The target was a tRNA (guanosine(18)-2'-O)-methyltransferase from the bacterial candidate phyla, and the sequence used may represent a single domain.

Target sequence: MGTKERKQKIQKIMSARQSGCVVVLEDVSDPHNAAAVIRTAEALGISDVWLIFNEGKSFNPRKVGDKSSSHANKWMRFQKFKSSRECIESLRRDGYEIVATALTTNAESLYSANLKSDKIALFFGNEHSGLSLETIEAADRKISIPMRGMVQSLNISVTAGIVMYEVTRQRMENFDRYMISDVDAKKLTKEFNNE

Starting antibody Fv, VH and VL: VH: EVQLVESGGGLVQPGGSLRLSCAASGFTKKFKQMSWVRQAPGKGLEWVATIFTATGDAYYLDSVKGRFTISRDSSKNTLYLQMNSLRAEDTAVYYCAPVVLYALKYWGQGTLVTVSS VL: DIQMTQSPSSLSASVGDRVTITCKASQNVGNEFAWYQQKPGKAPKTLIYLASILQTGVPSRFSGSGSGTDFTLTISSLQPEDFATYFCLQGDDIPFTFGQGTKVEIK

In silico complex, binder last:
């Protein structure tokens, strides 16, 4: 792909980016899972992935994944938090609806949940223990993917992909409402061109 | 709701100039890409020019390059097409249309440009 | 430039008929593809974008399918208001290009 053609393609994708959607990874320990979530978010036009490291172990989200021709990480904004409380307070200050993914009988089914809020934050928890009780109790809503087979849970990156897709699918009914600002479009365009 | 109103069309001699305007209202400040598309009488649709609002970069159909200039006044939320050195083959209805999700999503009513001696 | 070839250029059909219009791109455009309807003296109206997604307010008798190079618009049961000209568009690469149009007429 030539440099002129790449510049044009970068410019045209700005009409397909989404605003007001943050994917939050709480204590996700395997960087490969984070890399998969990041790549999926970028492909769906979601620009923000935030990471919570409650127990002090962290990784650099810009360095995860393979070194293939895809540079999804450079089209992403990342924030790291040392506590779930700090992350949740930041999202609430900015007016985000906080949605916890929880595998409980009392969670809303993804099949019927209305996910069209202008500002929505989607929380996904640790691969083994799920979301912290603090996060589940603080969330505005809980959602789950109903299981129909013998397994009771999915890999976190698969769960995140399904949920991100469903949010995107619903937003497509009136996508104009979710387009990014000119400021964000200019920033993203400049960053990719300046690599 | 999104509303697009084109104006500035009219009758002009070959070699003349016209400036088309597209007044936009509604949620139009969020559009990242604005285009002009034309349709000659009885003919199909032809993309003419696009401007990317974040950078101001503009792109043109080869046959209008150097003669037409697309521009935008963000303070007035208005898109322009300056057309110079007009030719008979430029005769068409000109539409203003934003691009959303890789498609020309909304269309104005169009403004007719007739280039005739 | 990506050339878009529509078939047929015109067709005659009766109310209630199933109508199929095809569009072929000269290179892979993924799903960056749209269908438009235009009635005489009117601006085009968006029917389908991203190859298969119905624009809000478009009746469910319209459907789009395909990806890459081969795309199809289907009207499952033609209605009197559907007699119009239909255009495809690729939005993958500049210059954006339209098919030549398919005129759907009453027979």
């Amino acid at each position: 792909m030539g440099t002129k053609e790449r510049k044009q393609k970068i410019q045209k994708i700005m009409s397909a980016r989404q605003s007001g959607c943050v994917v939050v990874l709480e204590d996700v320990s395997d960087p490969h899972n984070a890399a998969a979530v990041i790549r999926t978010a970028e492909a769906l036009g979601i620009s923000d992935v935030w990471l919570i490291f409650n127990e002090g172990k962290s990784f650099n989200p810009r360095k995860v994944g393979d070194k293939s021709s895809s540079h999804a990480n450079k089209w992403m904004r990342f924030q790291k938090f040392k506590s779930s409380r700090e992350c949740i307070e930041s999202l609430r200050r900015d007016g985000y609806e906080i949605v916890a993914t929880a595998l409980t009988t009392n969670a809303e089914s993804l099949y019927s949940a209305n996910l069209k809020s202008d500002k929505i934050a989607l929380f996904f928890g640790n691969e083994h223990s799920g979301l912290s009780l603090e996060t589940i109790e603080a969330a505005d809503r809980k959602i789950s993917i109903p299981m129909r087979g013998m397994v009771q849970s999915l890999n976190i990156s698969v769960t995140a992909g399904i949920v991100m897709y469903e949010v995107t699918r619903q937003r497509m009914e009136n996508f104009d409402r979710y387009m990014i600002s000119d400021v964000d479009a200019k920033k993203l365009t400049k960053e990719f061109n300046n690599e | 709701e999104v509303q697009l109103v084109e104006s500035g069309g009219g009758l002009v001699q070959p070699g003349g100039s016209l400036r088309l305007s597209c007044a936009a209202s509604g949620f139009t400040k969020k559009f990242k890409q604005m285009s002009w598309v034309r349709q000659a009488p009885g003919k199909g649709l032809e993309w003419v020019a696009t401007i990317f609002t974040a950078t101001g970069d503009a792109y043109y159909l080869d046959s209008v390059k150097g003669r037409f200039t697309i521009s935008r006044d963000s303070s007035k939320n208005t898109l322009y097409l300056q057309m110079n050195s007009l030719r008979a083959e430029d005769t068409a209805v000109y539409y203003c249309a934003p691009v959303v999700l890789y498609a020309l999503k909304y269309w104005g009513q169009g403004t007719l440009v007739t280039v005739s001696s | 430039d990506i050339q878009m070839t529509q078939s047929p250029s015109s067709l005659s059909a009766s109310v209630g008929d199933r109508v199929t219009i095809t569009c072929k791109a000269s290179q892979n455009v993924g799903n960056e593809f749209a269908w438009y309807q235009q009635k005489p003296g009117k601006a085009p109206k968006t029917l389908i974008y991203l190859a298969s997604i119905l624009q809000t307010g478009v009746p469910s008798r319209f459907s789009g399918s395909g990806s890459g190079t081969d795309f199809t618009l289907t009207i499952s049961s033609l209605q009197p208001e559907d007699f119009a000209t239909y255009f495809c568009l690729q939005g993958d690469d500049i210059p954006f290009t339209f098919g030549q149009g398919t005129k759907v007429e009453i027979k």

The site joined an N-terminal helix, around K7 to A16, with a C-terminal stretch of helix and loop running from M172 to T189. Antibody residues are labelled VH or VL, and unlabelled residues belong to the target. Numbering is sequential along each chain. All structures and binding effects described here were inferred by computation, and none was observed experimentally.

Round 1 combined VH Q33A and VH K105N. The glutamine had only grazed K12 and S15, while the CDR-H3 lysine formed a salt bridge with D176. Predicted affinity fell sharply, so the starting design remained the parent sequence. The variant could not be placed reliably on the target. Removing the charge opposite D176 was a plausible cause, although the edits were not separated.

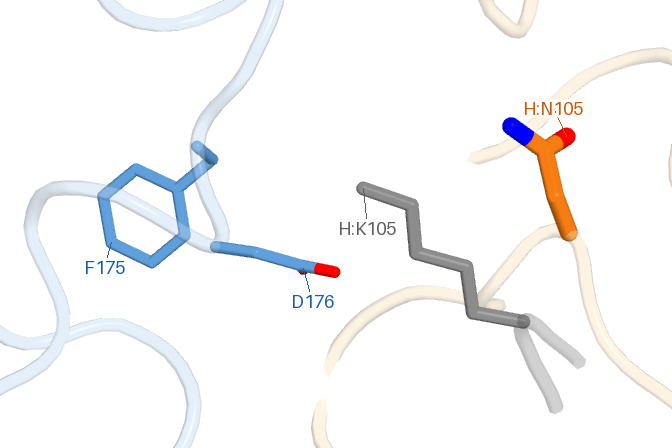
VH K105N is overlaid on the parent pose near F175 and D176, with the old side chain gray, the new one orange and target residues blue. In every panel, a dashed line is a polar contact in that particular model; only those that persist from model to model count as bonds in the text.

Round 2 introduced VH F52Y, VH L101Y and VL G91Y. The phenylalanine had rested against Q11, and the glycine lay just within reach of K12. The leucine touched A16, M172 and F175 and shared a backbone hydrogen bond with S15. The set was predicted to impair binding severely and was dropped. No dependable pose emerged. The added bulk may have crowded the interface, but no single tyrosine could be blamed.

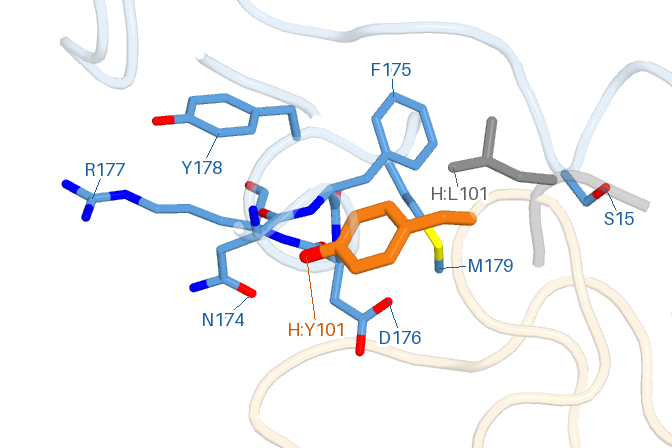
VH L101Y is overlaid on the parent pose beside S15 and the N174 to M179 stretch.

Round 3 tested VH Y106F alone. This CDR-H3 tyrosine had lain against D176 and hydrogen-bonded to it. The edit was expected to reduce affinity greatly and was not kept. The new contacts were uncertain, but because phenylalanine lacks only the hydroxyl, the result suggested that the bond to D176 mattered.

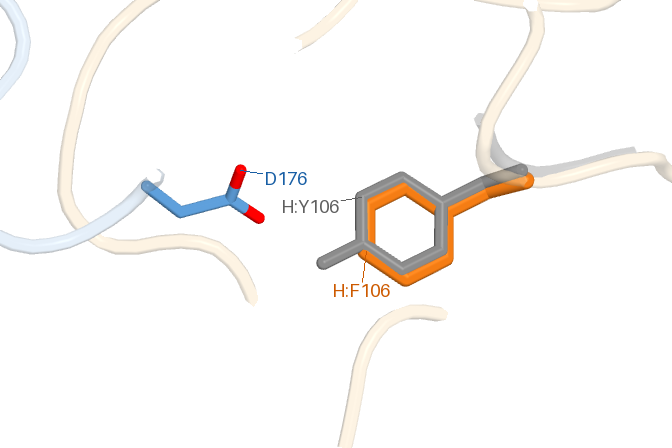
VH Y106F is shown next to D176, using the parent pose.

Round 4 paired VH Y59F with VH K105R. The CDR-H2 tyrosine had contacted Q8 and hydrogen-bonded to Q11, and the lysine paired with D176. Together the edits were predicted to be highly damaging, and the parent sequence stood. The binding geometry was unresolved. Since arginine preserves the charge, either its different shape or the missing tyrosine hydroxyl could have been responsible.

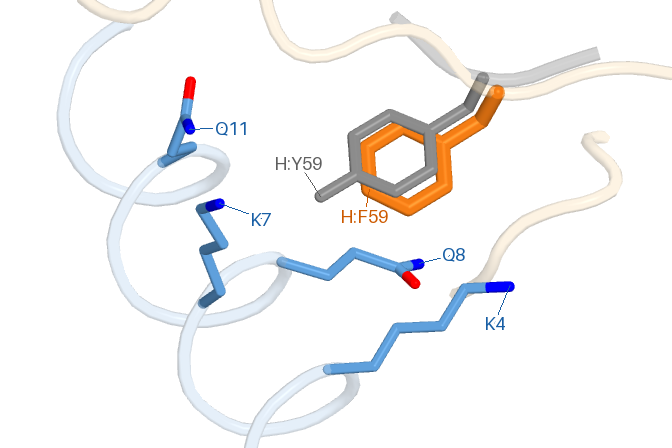
VH Y59F is shown with K4, K7, Q8 and Q11.

Round 5 made VH Q33W, VH L101H and VH K105T. These replaced, respectively, a faint contact with K12 and S15, the leucine against A16, M172 and F175, and the salt bridge to D176. Predicted affinity fell steeply, and all three were discarded. With no trustworthy pose, a polar ring on a hydrophobic patch, an oversized tryptophan and the lost charge all remained possible explanations.

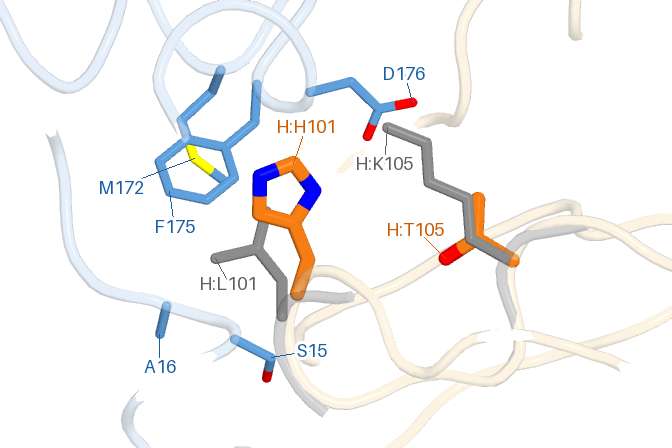
VH L101H and VH K105T are superimposed on the parent pose among S15, A16, M172, F175 and D176.

Round 6 changed only the lysine that bridged to D176, through VH K105F. This was predicted to impair binding strongly and was rejected. Although the complex could not be modelled with confidence, the likely reason was that an uncharged ring cannot replace an ammonium group beside a carboxylate.

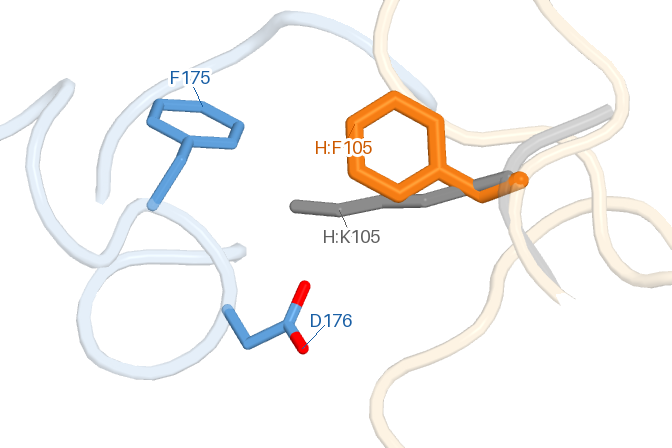
VH K105F is shown beside F175 and D176.

Round 7 brought together VH F31A and VH F52P, whose original rings had touched M179 and Q11, respectively. The pair was expected to reduce affinity substantially, leaving the parent sequence unchanged. No reliable contacts could be assigned. Both edits removed aromatic surface, and proline may also have distorted CDR-H2.

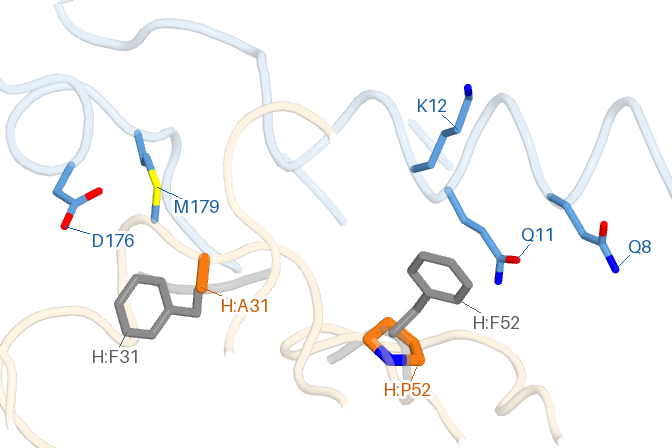
VH F52P and VH F31A are laid over the parent pose with Q8, Q11, K12, D176 and M179.

Round 8 tried VH Y106N and VL D92E. The tyrosine had bonded to D176, while the CDR-L3 aspartate held K12 through a salt bridge and a backbone hydrogen bond. Predicted affinity fell far below the parent's, and neither edit was retained. The pose was uncertain. Asparagine may have been too short to reach D176, or the longer glutamate may have fitted K12 poorly.

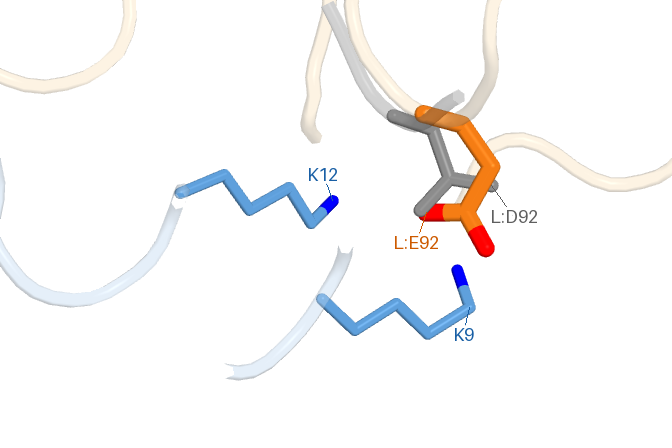
VL D92E is drawn in the parent pose near K9 and K12.

Round 9 comprised VH F31L, VH Y106F and VL I53M. The old residues had contacted M179, bonded to D176 and brushed M172, respectively. The combination was predicted to be very damaging and was set aside. It gave no convincing pose. VH Y106F had been similarly costly alone, so little could be inferred about its companions.

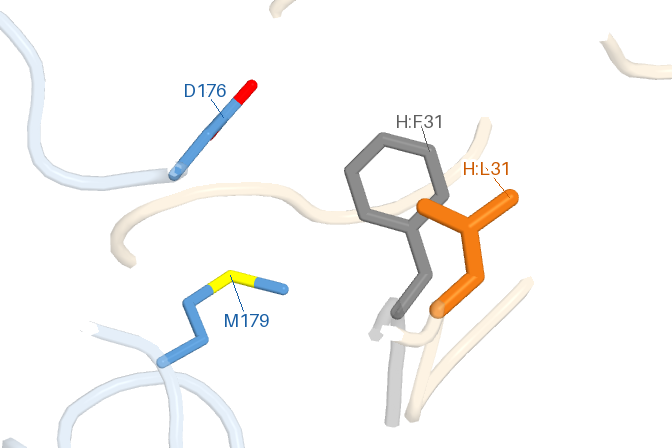
VH F31L is overlaid on the parent pose near D176 and M179.

Round 10 applied VH F52M, VH Y106D and VL E32T. Previously the phenylalanine met Q11, the tyrosine bonded to D176, and the CDR-L1 glutamate formed a salt bridge with K12. These edits were predicted to impair binding heavily and were dropped. Placement on the target was unreliable. Repulsion between the new aspartate and D176 was one possible contributor.

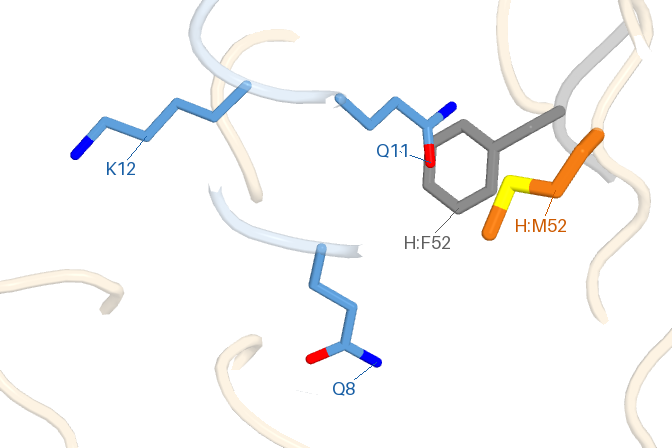
VH F52M is shown with Q8, Q11 and K12.

Round 11 combined VH F52H, VH V100R and VH K105Y, at positions that had engaged Q11, M179 and D176, respectively. A large fall in predicted affinity left the parent sequence in place. The new interface could not be defined. The variant had lost the lysine facing D176 and put a long, charged side chain at a nonpolar contact, either of which might have hurt.

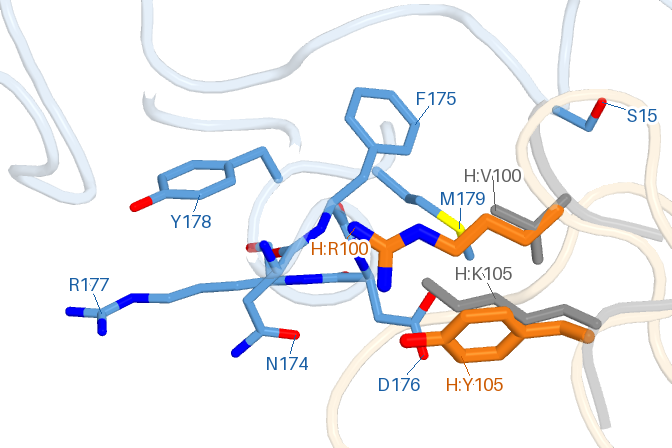
VH V100R and VH K105Y are superimposed on the parent pose beside S15 and N174 to M179.

Round 12 paired VH A54I with VH V100I. The CDR-H2 alanine had sat against A185 and K186, and the CDR-H3 valine against M179. Predicted affinity rose sharply, and this variant became the parent sequence. Both isoleucines kept those contacts, with VH I54 also reaching D182 and VH I100 reaching F175. Elsewhere, VH F52 gained contact with M14, VH Y59 settled against Q11, and the VH V99 backbone bonded to S15. Contacts from VH F31 to M179 and VH K32 to S181 disappeared, as did the VH T55 hydrogen bond to Q11. The larger aliphatic groups probably filled spare room, although neither could be credited separately.

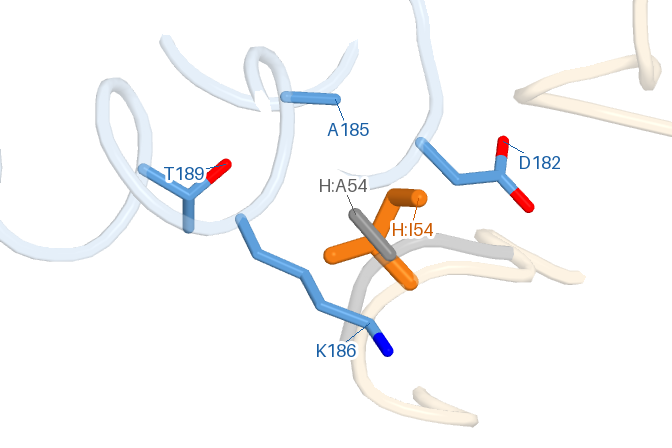
VH A54I is shown with D182, A185, K186 and T189.

Round 13 tested VH Q33M in CDR-H1, where the glutamine only skimmed Q11, K12 and S15. The edit was predicted to improve binding and was carried forward. Methionine nestled against Q11 and K12, and VH K32 regained its contact with S181. A flexible, nonpolar chain probably suited the aliphatic parts of those helix residues. Alanine and tryptophan had been tried here only alongside other edits, so their own effects remained unknown.

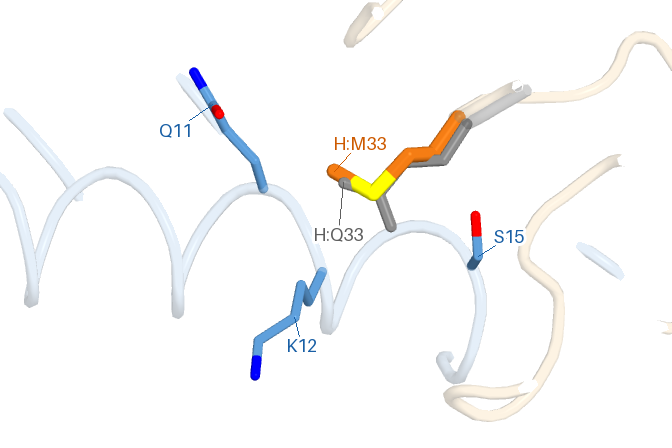
VH Q33M is shown beside Q11, K12 and S15.

Round 14 introduced VH K30S, VH Y102F and VL E32Q. In the parent sequence, the lysine touched D182, the tyrosine lay across K12, I13 and A16, and the glutamate formed a salt bridge with K12. The set was expected to enhance affinity and was adopted. VH S30 hydrogen-bonded to D182, VH F102 kept the same neighbours, and VL Q32 hydrogen-bonded to K12. VH T28 also gained a bond to the D176 backbone. The tyrosine hydroxyl and glutamate charge appeared dispensable in this combination, but the contacts did not reveal which edit drove the gain.

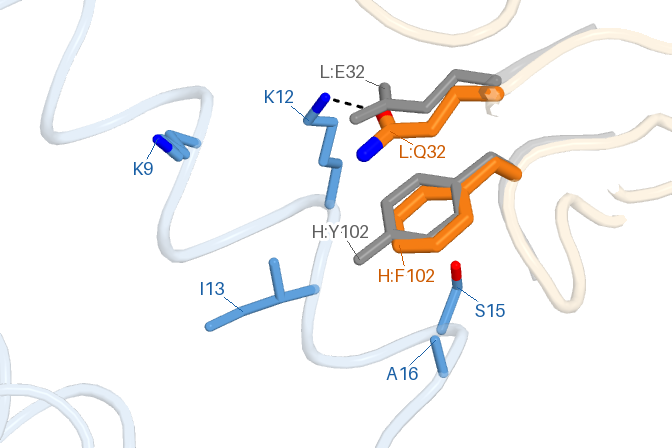
VH Y102F and VL E32Q are shown with K9, K12, I13, S15 and A16.

The best design overall came from round 14 and was predicted to bind far better than the start. It carried VH K30S, VH Q33M, VH A54I, VH V100I, VH Y102F and VL E32Q.

Final sequence: VH: EVQLVESGGGLVQPGGSLRLSCAASGFTKSFKMMSWVRQAPGKGLEWVATIFTITGDAYYLDSVKGRFTISRDSSKNTLYLQMNSLRAEDTAVYYCAPVILFALKYWGQGTLVTVSS VL: DIQMTQSPSSLSASVGDRVTITCKASQNVGNQFAWYQQKPGKAPKTLIYLASILQTGVPSRFSGSGSGTDFTLTISSLQPEDFATYFCLQGDDIPFTFGQGTKVEIK

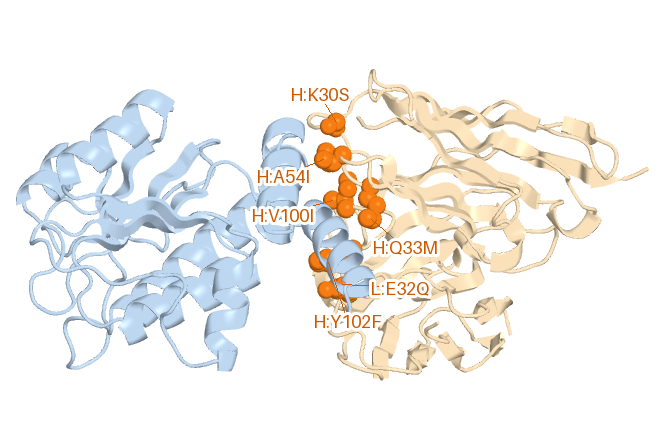
The whole final complex is shown with the target pale blue, the binder pale orange and side chains that differ from the start as orange spheres.

For this target, the predictions favored well-fitted nonpolar side chains: VH I100 and VH L101 against the patch formed by A16, M172, F175 and M179, VH M33, VH F52 and VH F102 along the N-terminal helix, and VH I54 near A185. They also favored specific polar partners, most clearly VH K105 and VH Y106 at D176, where single edits supplied the evidence. Other polar contacts in the best model included VH S30 and VH K32 at D182, VH D57 and VH Y59 at Q11, and VL Q32 and VL D92 at K12. The predictions argued against removing the lysine or the tyrosine hydroxyl facing D176. Less certainly, because those edits came in groups, they disfavored replacing VH F52 or placing charged or polar aromatic side chains at VH positions 100 and 101.